User: The target is a nitrogen fixation protein from Alphaproteobacteria: MTTRIDCPSAQPGSRTSRVFGVMTGPVSRRRVGYLTSTVEATPDLLAKSGDAKPTQVFRIAAPCAKSACRHFNGTCSLAQRVVDFLPPVVSALPPCQIRSTCRWYLEQGAEACLRCPQVTTDKADATEEEIRIADAGDNQPGPGPSGA

The starting design is a 93-residue minibinder: QSYSFFQKLIKWFRKLLKKAKKKKDIKSMDVEIVDKNGNTVNFIQYFTEDDYDYDYSDEDVKDIFKNLFNFVKGEIKEVIVKLGKEIYRYKAK

Folding the sequences together gives this model.
């Protein structure tokens, strides 16, 4: 059986999706608060986000889609951009329950984890606008185009 | 859960955030929320570098709890916070 590799910034919709964190902190600068155990991302749980998108409330892990993901071309380009363009925001590894299977950790190591708490899934799915995360502008509006 | 309980919980939590700021060597705040049926939600709020200088408002804390309450199934009985070796408890009346 193949070892599962997870994306730590997934959209909901996979039967194997798990919530490993909750978006916390000031609205203008959300950070991941880490659950001490993952929770299945059931429709009932996800619906609790109400009018907000589930990814604005929950940090979700799901199997890496590999070639079906627009960020994947043999490696995860999103993980690389997180390390290349975002500053570290914590000084020690957060207590992440999915680290052992995480695509970003596998490829980028601890450097991704020091930056990961600031990543929002909706912005990470955008291309140019949200990939400008190295610019670190507060209240940055607008989607980026999708890209592979 | 009454509005009064919620307001008191927010103020209590803000005091703990201020305490954590002063100690700076505390890297995280471990939080357990217990409902009246004994169900628990446990998470760790990891402090970012700028959290030590940030003065959290009541609205900031309210928003944190709004997101956490999505995991809480029943009425809250108790919130337990660990800062380093110290444990703080807020109980519903």
């Amino acid at each position: 059986m193949t070892t599962r590799i997870d994306c730590p910034s997934a959209q909901p919709g996979s039967r194997t999706s798990r919530v490993f964190g909750v978006m916390t902190g000031p609205v203008s600068r959300r950070r991941v608060g880490y659950l001490t155990s993952t929770v299945e991302a059931t429709p009932d749980l996800l619906a609790k986000s109400g009018d907000a998108k589930p990814t604005q409330v929950f940090r979700i892990a799901a199997p890496c889609a590999k070639s079906a993901c627009r960020h994947f071309n043999g490696t995860c380009s999103l993980a690389q951009r997180v390390v290349d363009f975002l500053p570290p925001v914590v000084s020690a590894l957060p207590p992440c329950q999915i680290r052992s299977t995480c695509r970003w950790y596998l490829e980028q190591g601890a450097e991704a984890c020091l930056r990961c708490p600031q990543v929002t899934t909706d912005k990470a799915d955008a291309t140019e606008e949200e990939i400008r995360i190295a610019d670190a502008g507060d209240n940055q509006p607008g989607p980026g185009p999708s890209g592979a | 859960q009454s509005y009064s309980f919620f307001q008191k919980l927010i103020k209590w939590f803000r005091k703990l955030l201020k305490k954590a700021k002063k100690k700076k060597d505390i890297k995280s705040m471990d939080v357990e929320i217990v409902d009246k049926n004994g169900n628990t939600v446990n998470f760790i709020q990891y402090f970012t570098e700028d959290d030590y200088d940030y003065d959290y408002s009541d609205e900031d804390v309210k928003d944190i709890f709004k997101n956490l309450f999505n995991f809480v199934k029943g009425e809250i009985k108790e919130v337990i916070v660990k800062l380093g070796k110290e444990i703080y408890r807020y109980k519903a009346k």

How does it sit on the target?

Reply: All structures and outcomes here are computed predictions, not measurements. The binder's second strand pairs its backbone with target Tyr34 and Thr36. On its second helix, Phe71 nestles among target Val19, Val22, Leu35, Leu45 and Phe58. Binder Asp51 and Asp63 form salt bridges with target Arg29 and Arg30.

User: What happens on mutating the binder's glutamine 45 to arginine and phenylalanine 71 to tyrosine?

Reply: Predicted affinity falls. Arg45 keeps the hydrogen bond to target Thr24 and Tyr71 occupies the same hydrophobic patch, but polar links to target Arg29 and Arg30 disappear. Positive charge beside target Arg31, or a hydroxyl among nonpolar residues, could be responsible.

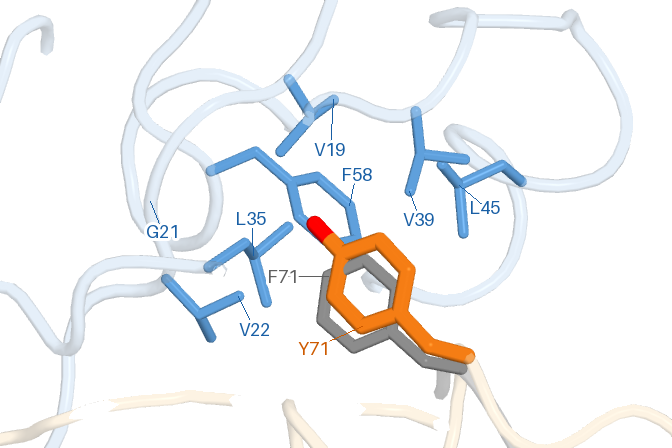
Phenylalanine 71 to tyrosine, with the old side chain gray, the new one orange and target residues, including Val19, Leu35 and Phe58, blue. Only one of the repeated predictions is pictured each time, with dashes for its possible hydrogen bonds; a bond that most other predictions lack is treated as absent in the text.

User: And phenylalanine 47 to methionine with asparagine 70 to histidine?

Reply: The candidate ranks about the same and is not kept. Phe47 only grazes target Val90, so Met47 has little contact to lose. His70 rests against target Lys48 and Phe58, as asparagine does.

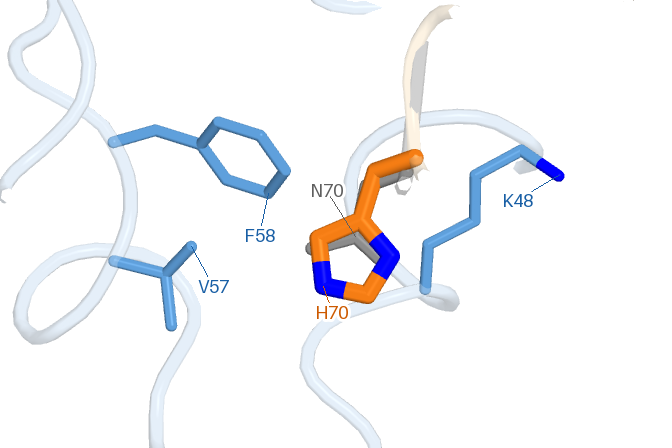
Asparagine 70 to histidine, beside target Lys48, Val57 and Phe58.

User: What about glutamine 45 to asparagine and serine 57 to aspartate?

Reply: Computed binding holds level, and neither mutation is adopted. The shorter Asn45 loses the hydrogen bond to target Thr24, suggesting that bond contributes little here. Binder position 57 makes no lasting contact either way.

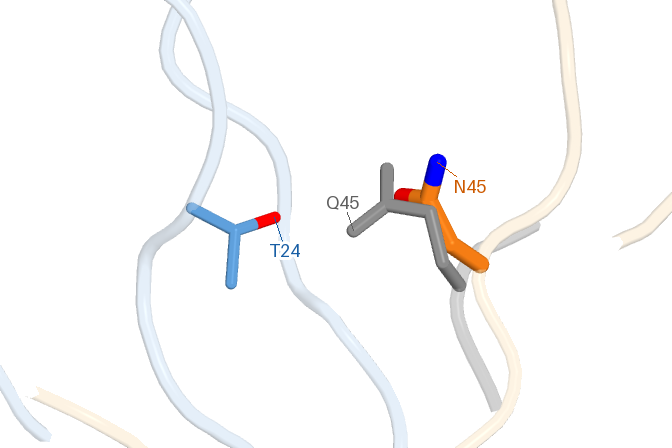
Glutamine 45 to asparagine, near target Thr24.

User: Tyrosine 56 to leucine with phenylalanine 71 to histidine?

Reply: Predicted affinity falls sharply. The binder cannot be placed reliably, so its new contacts are unknown. Polar histidine plausibly suits Phe71's hydrophobic patch poorly, although replacing Tyr56, which brushes target Pro26 and Arg29, may contribute.

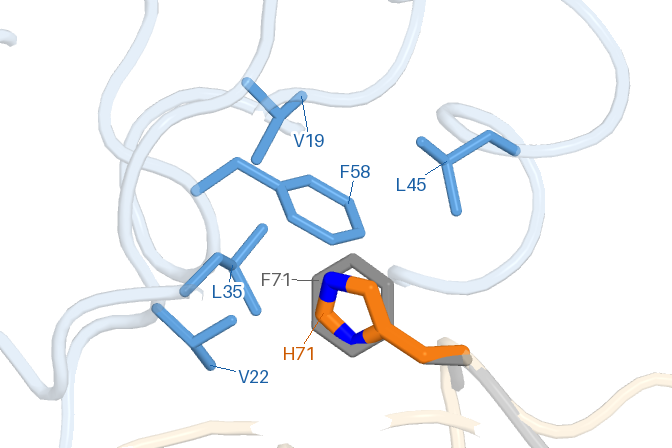
Phenylalanine 71 to histidine, with target Val19, Val22, Leu35, Leu45 and Phe58.

User: How do aspartate 63 to glutamate and phenylalanine 71 to threonine fare?

Reply: They are predicted to impair binding. Glu63 preserves the salt bridge to target Arg30, whereas Thr71 scarcely reaches target Val22, Leu45 and Phe58. Losing the ring that covers this patch is the likelier cause.

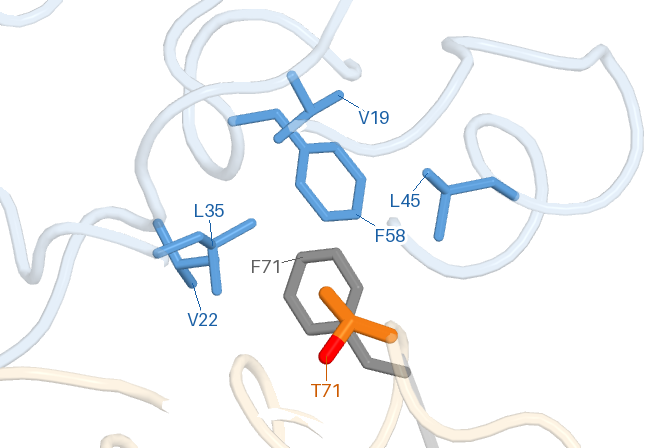
Phenylalanine 71 to threonine, with target Val22, Leu45 and Phe58.

User: And tyrosine 46 to phenylalanine with isoleucine 64 to lysine?

Reply: The ranking hardly moves, so the starting design stays. Phe46 retains the packing on target Val90, Ala92, Pro94 and Pro95, suggesting the hydroxyl is dispensable. Lys64 trades contact with target Thr24 for a backbone hydrogen bond with Gly25, while binder Asp63 loses its salt bridge.

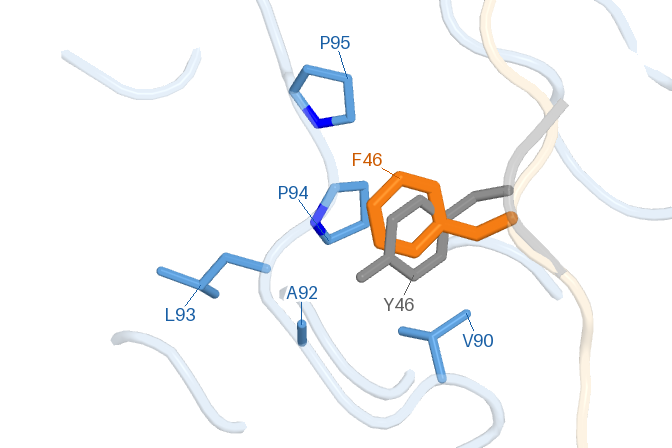
Tyrosine 46 to phenylalanine, beside target Val90, Leu93 and Pro95.

User: What does asparagine 70 to serine do?

Reply: Computed binding goes up, and this becomes the working design. Ser70 still touches target Lys48 and Phe58, though the hydrogen bond from its backbone to Lys48 is gone. A smaller side chain may fit more easily, but the contacts do not explain the gain.

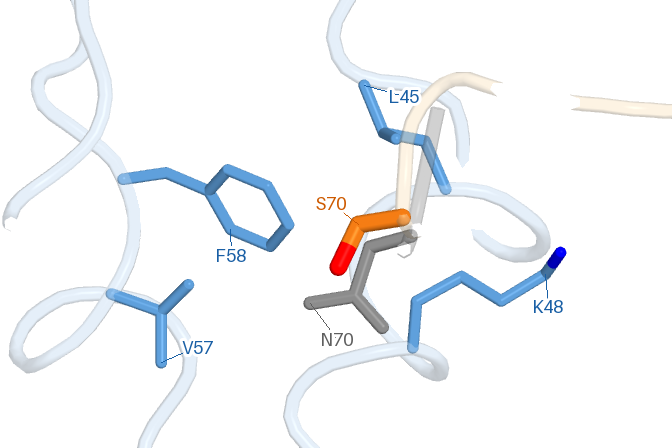
Asparagine 70 to serine, beside target Lys48 and Phe58.

User: Tyrosine 54 to valine with serine 70 to tyrosine?

Reply: This candidate ranks lower. Val54 keeps target Pro26 and adds Arg29, while Tyr70 adds target Val57 and a hydrogen bond to the Lys48 backbone. Binder Tyr46, however, loses target Ala92. Bulk at position 70 may disturb the fit, though the two effects cannot be separated.

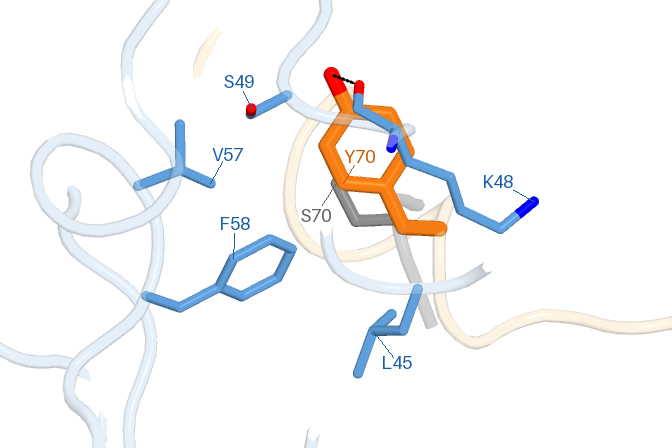
Serine 70 to tyrosine, with target Lys48, Val57 and Phe58.

User: What about phenylalanine 43 to histidine and asparagine 67 to aspartate?

Reply: Computed binding goes down steeply, and no dependable arrangement emerges. In the working design, Phe43 lies against target Gly33 and Leu35, and Asn67 hydrogen-bonds to the backbone of target Met23. Histidine is less hydrophobic and aspartate lacks the amide donor, so either could matter.

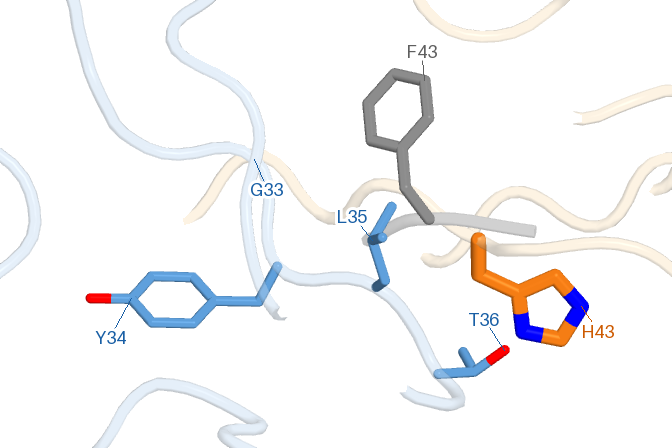
Phenylalanine 43 to histidine, with target Gly33 and Leu35.

User: And phenylalanine 43 to leucine with aspartate 60 to glutamate?

Reply: Predicted affinity is essentially unchanged, so the working design stands. Leu43 maintains contact with target Gly33 and Leu35, as Glu60 does with target Pro26. Position 43 apparently accepts a hydrophobic side chain without a ring.

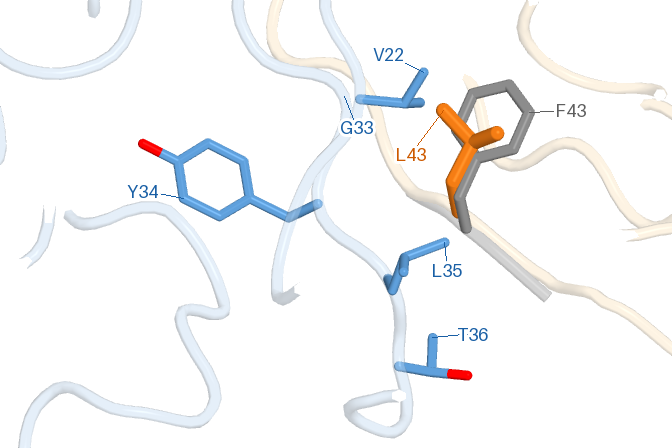
Phenylalanine 43 to leucine, near target Val22, Gly33 and Leu35.

User: Asparagine 67 to leucine with valine 72 to serine?

Reply: The pair is predicted to impair binding. Leu67 touches target Val57 and Phe58 but cannot replace the hydrogen bond to Met23, a plausible cost. Binder position 72 has no stable target contact, though serine there might affect the fold.

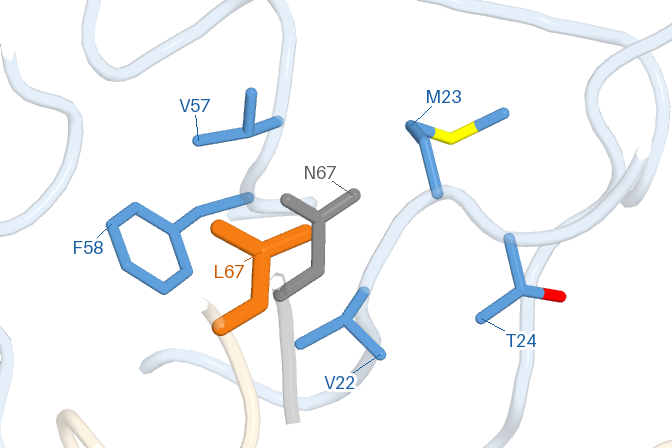
Asparagine 67 to leucine, with target Met23, Val57 and Phe58.

User: How about isoleucine 44 to glutamine and aspartate 60 to serine?

Reply: Predicted affinity falls. Gln44 preserves backbone pairing with target Tyr34 but stops packing against Thr36, and Ser60 lets go of target Pro26. Binder Phe43 also exchanges target Leu35 for Thr24. Thinner packing at either mutated site may explain the drop.

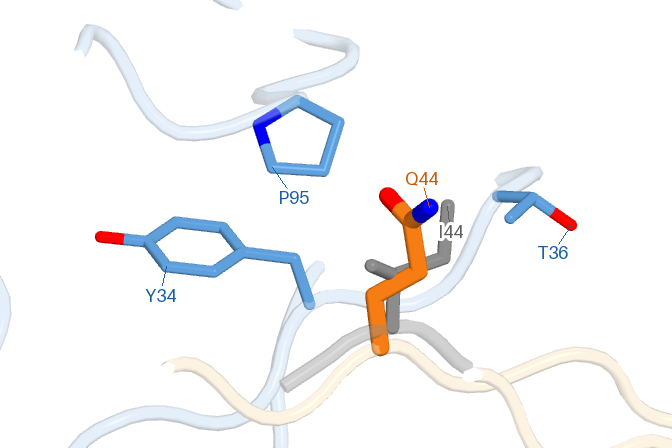
Isoleucine 44 to glutamine, with target Tyr34, Thr36 and Pro95.

User: Glutamine 45 to glutamate with threonine 48 to tyrosine?

Reply: This candidate ranks far higher, and both mutations join the working design. Where Thr48 touches target Val89 and Val90, Tyr48 also reaches target Arg29, Arg31, Pro117 and Gln118, hydrogen-bonding to the Gln118 backbone. Gln45 only skims target Thr24, but Glu45 hydrogen-bonds to it and lies against positively charged Arg31. The ring's reach and the complementary charge may both help.

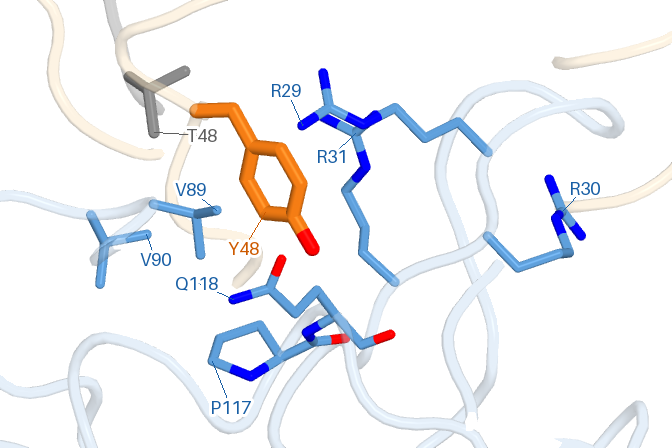
Threonine 48 to tyrosine, among target Arg29, Arg31, Val89, Pro117 and Gln118.

User: And asparagine 42 to tryptophan with aspartate 51 to tyrosine?

Reply: Computed binding goes down. The binder shifts, with Trp42 leaving target Thr36 for Thr24 and Gly33 through Leu35, and the strand pairs in a different register. Tyr51 also forfeits the salt bridges to target Arg29 and Arg31. Either disruption could outweigh the new packing.

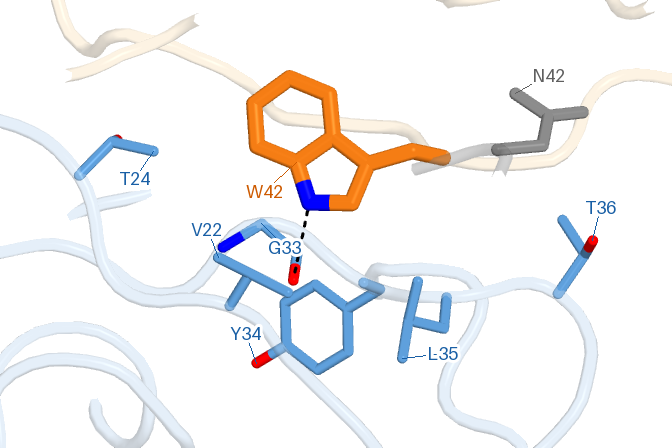
Asparagine 42 to tryptophan, with target Thr24, Gly33, Tyr34 and Thr36.

User: What does serine 70 to glutamate do?

Reply: It is predicted to impair binding severely. Glu70 still touches target Lys48 and Phe58, and its backbone hydrogen-bonds to the lysine, but they form no salt bridge. Elsewhere, binder Glu45 gains one with target Arg31, while binder Asn42 and Phe43 lose contacts. The longer, charged side chain may unsettle the interface, though the contacts hardly explain so large a loss.

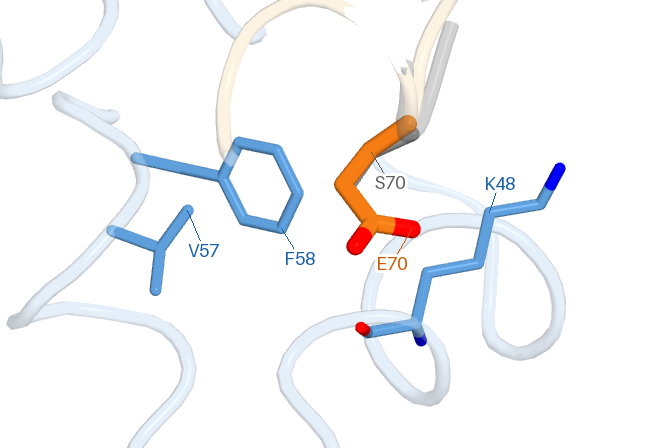
Serine 70 to glutamate, beside target Lys48, Val57 and Phe58.

User: Tyrosine 46 to glutamine with leucine 68 to alanine?

Reply: Predicted affinity rises, and both are carried forward. Gln46 gives up target Pro95 but keeps Val90 and Pro94 and hydrogen-bonds to the Ala92 backbone. Binder Glu45 gains a bond to the backbone of target Gly25. These bonds may account for the rise, although Ala68, which like leucine only brushes target Val22, could help indirectly.

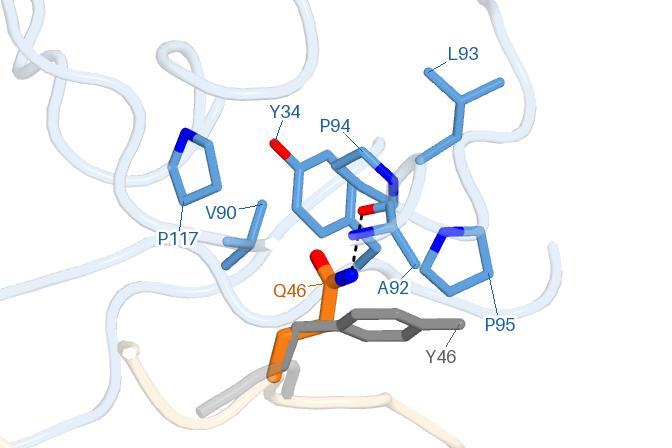
Tyrosine 46 to glutamine, with target Val90, Ala92 and Pro94.

User: What about glutamine 46 to glutamate and aspartate 60 to glutamine?

Reply: The candidate ranks lower. Glu46 loses the hydrogen bond to the backbone of target Ala92, probably because it lacks glutamine's donor. Gln60 stays against target Pro26 but loses aspartate's bond to the Val27 backbone. Either loss could be responsible.

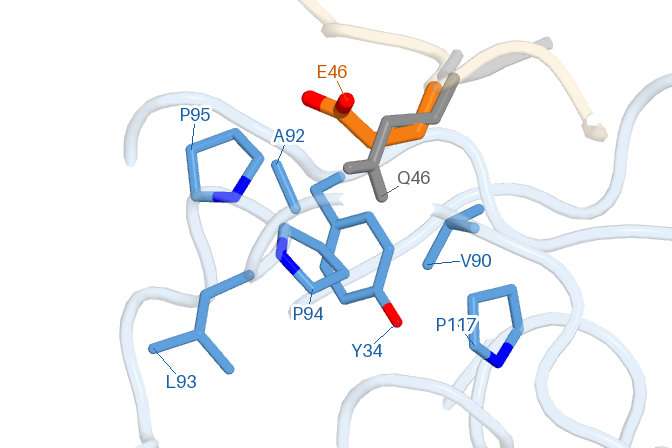
Glutamine 46 to glutamate, with target Val90, Ala92 and Pro95.

User: Which design ranks highest overall?

Reply: The one combining glutamine 45 to glutamate, tyrosine 46 to glutamine, threonine 48 to tyrosine, leucine 68 to alanine and asparagine 70 to serine. It ranks far above the start, with a confidently predicted interface.

Its sequence is: QSYSFFQKLIKWFRKLLKKAKKKKDIKSMDVEIVDKNGNTVNFIEQFYEDDYDYDYSDEDVKDIFKNAFSFVKGEIKEVIVKLGKEIYRYKAK

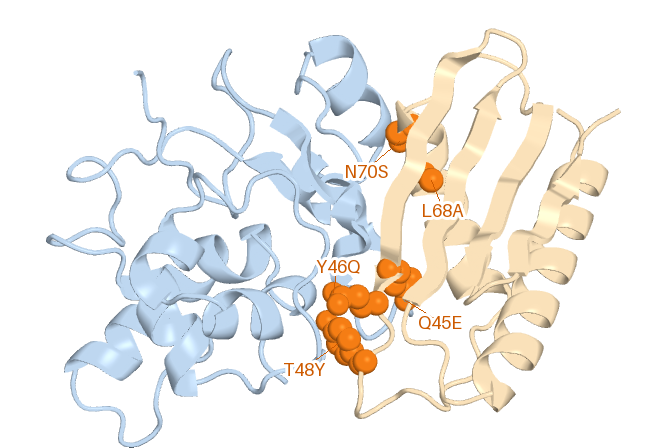
The final complex, with the target pale blue, the binder pale orange and side chains that differ from the start as orange spheres.

User: What does this target want from a binder?

Reply: The predictions favor a strand paired with target Tyr34 and Thr36, carrying hydrophobic side chains at binder positions 43 and 44, glutamate at 45 and glutamine at 46. Beyond it, they favor tyrosine at 48, reaching target Pro117 and Gln118, and acidic residues facing target Arg29, Arg30 and Arg31. On the binder's helix, they prefer an acid at 60, asparagine at 67 for the target backbone, a small serine at 70 and phenylalanine at 71 for the hydrophobic patch.

They disfavor glutamate at 70 most clearly. More tentatively, since those mutations come in pairs, they argue against polar replacements at 43, 44 and 71, bulk at 42, and losing the amide at 67 or the negative charge at 51.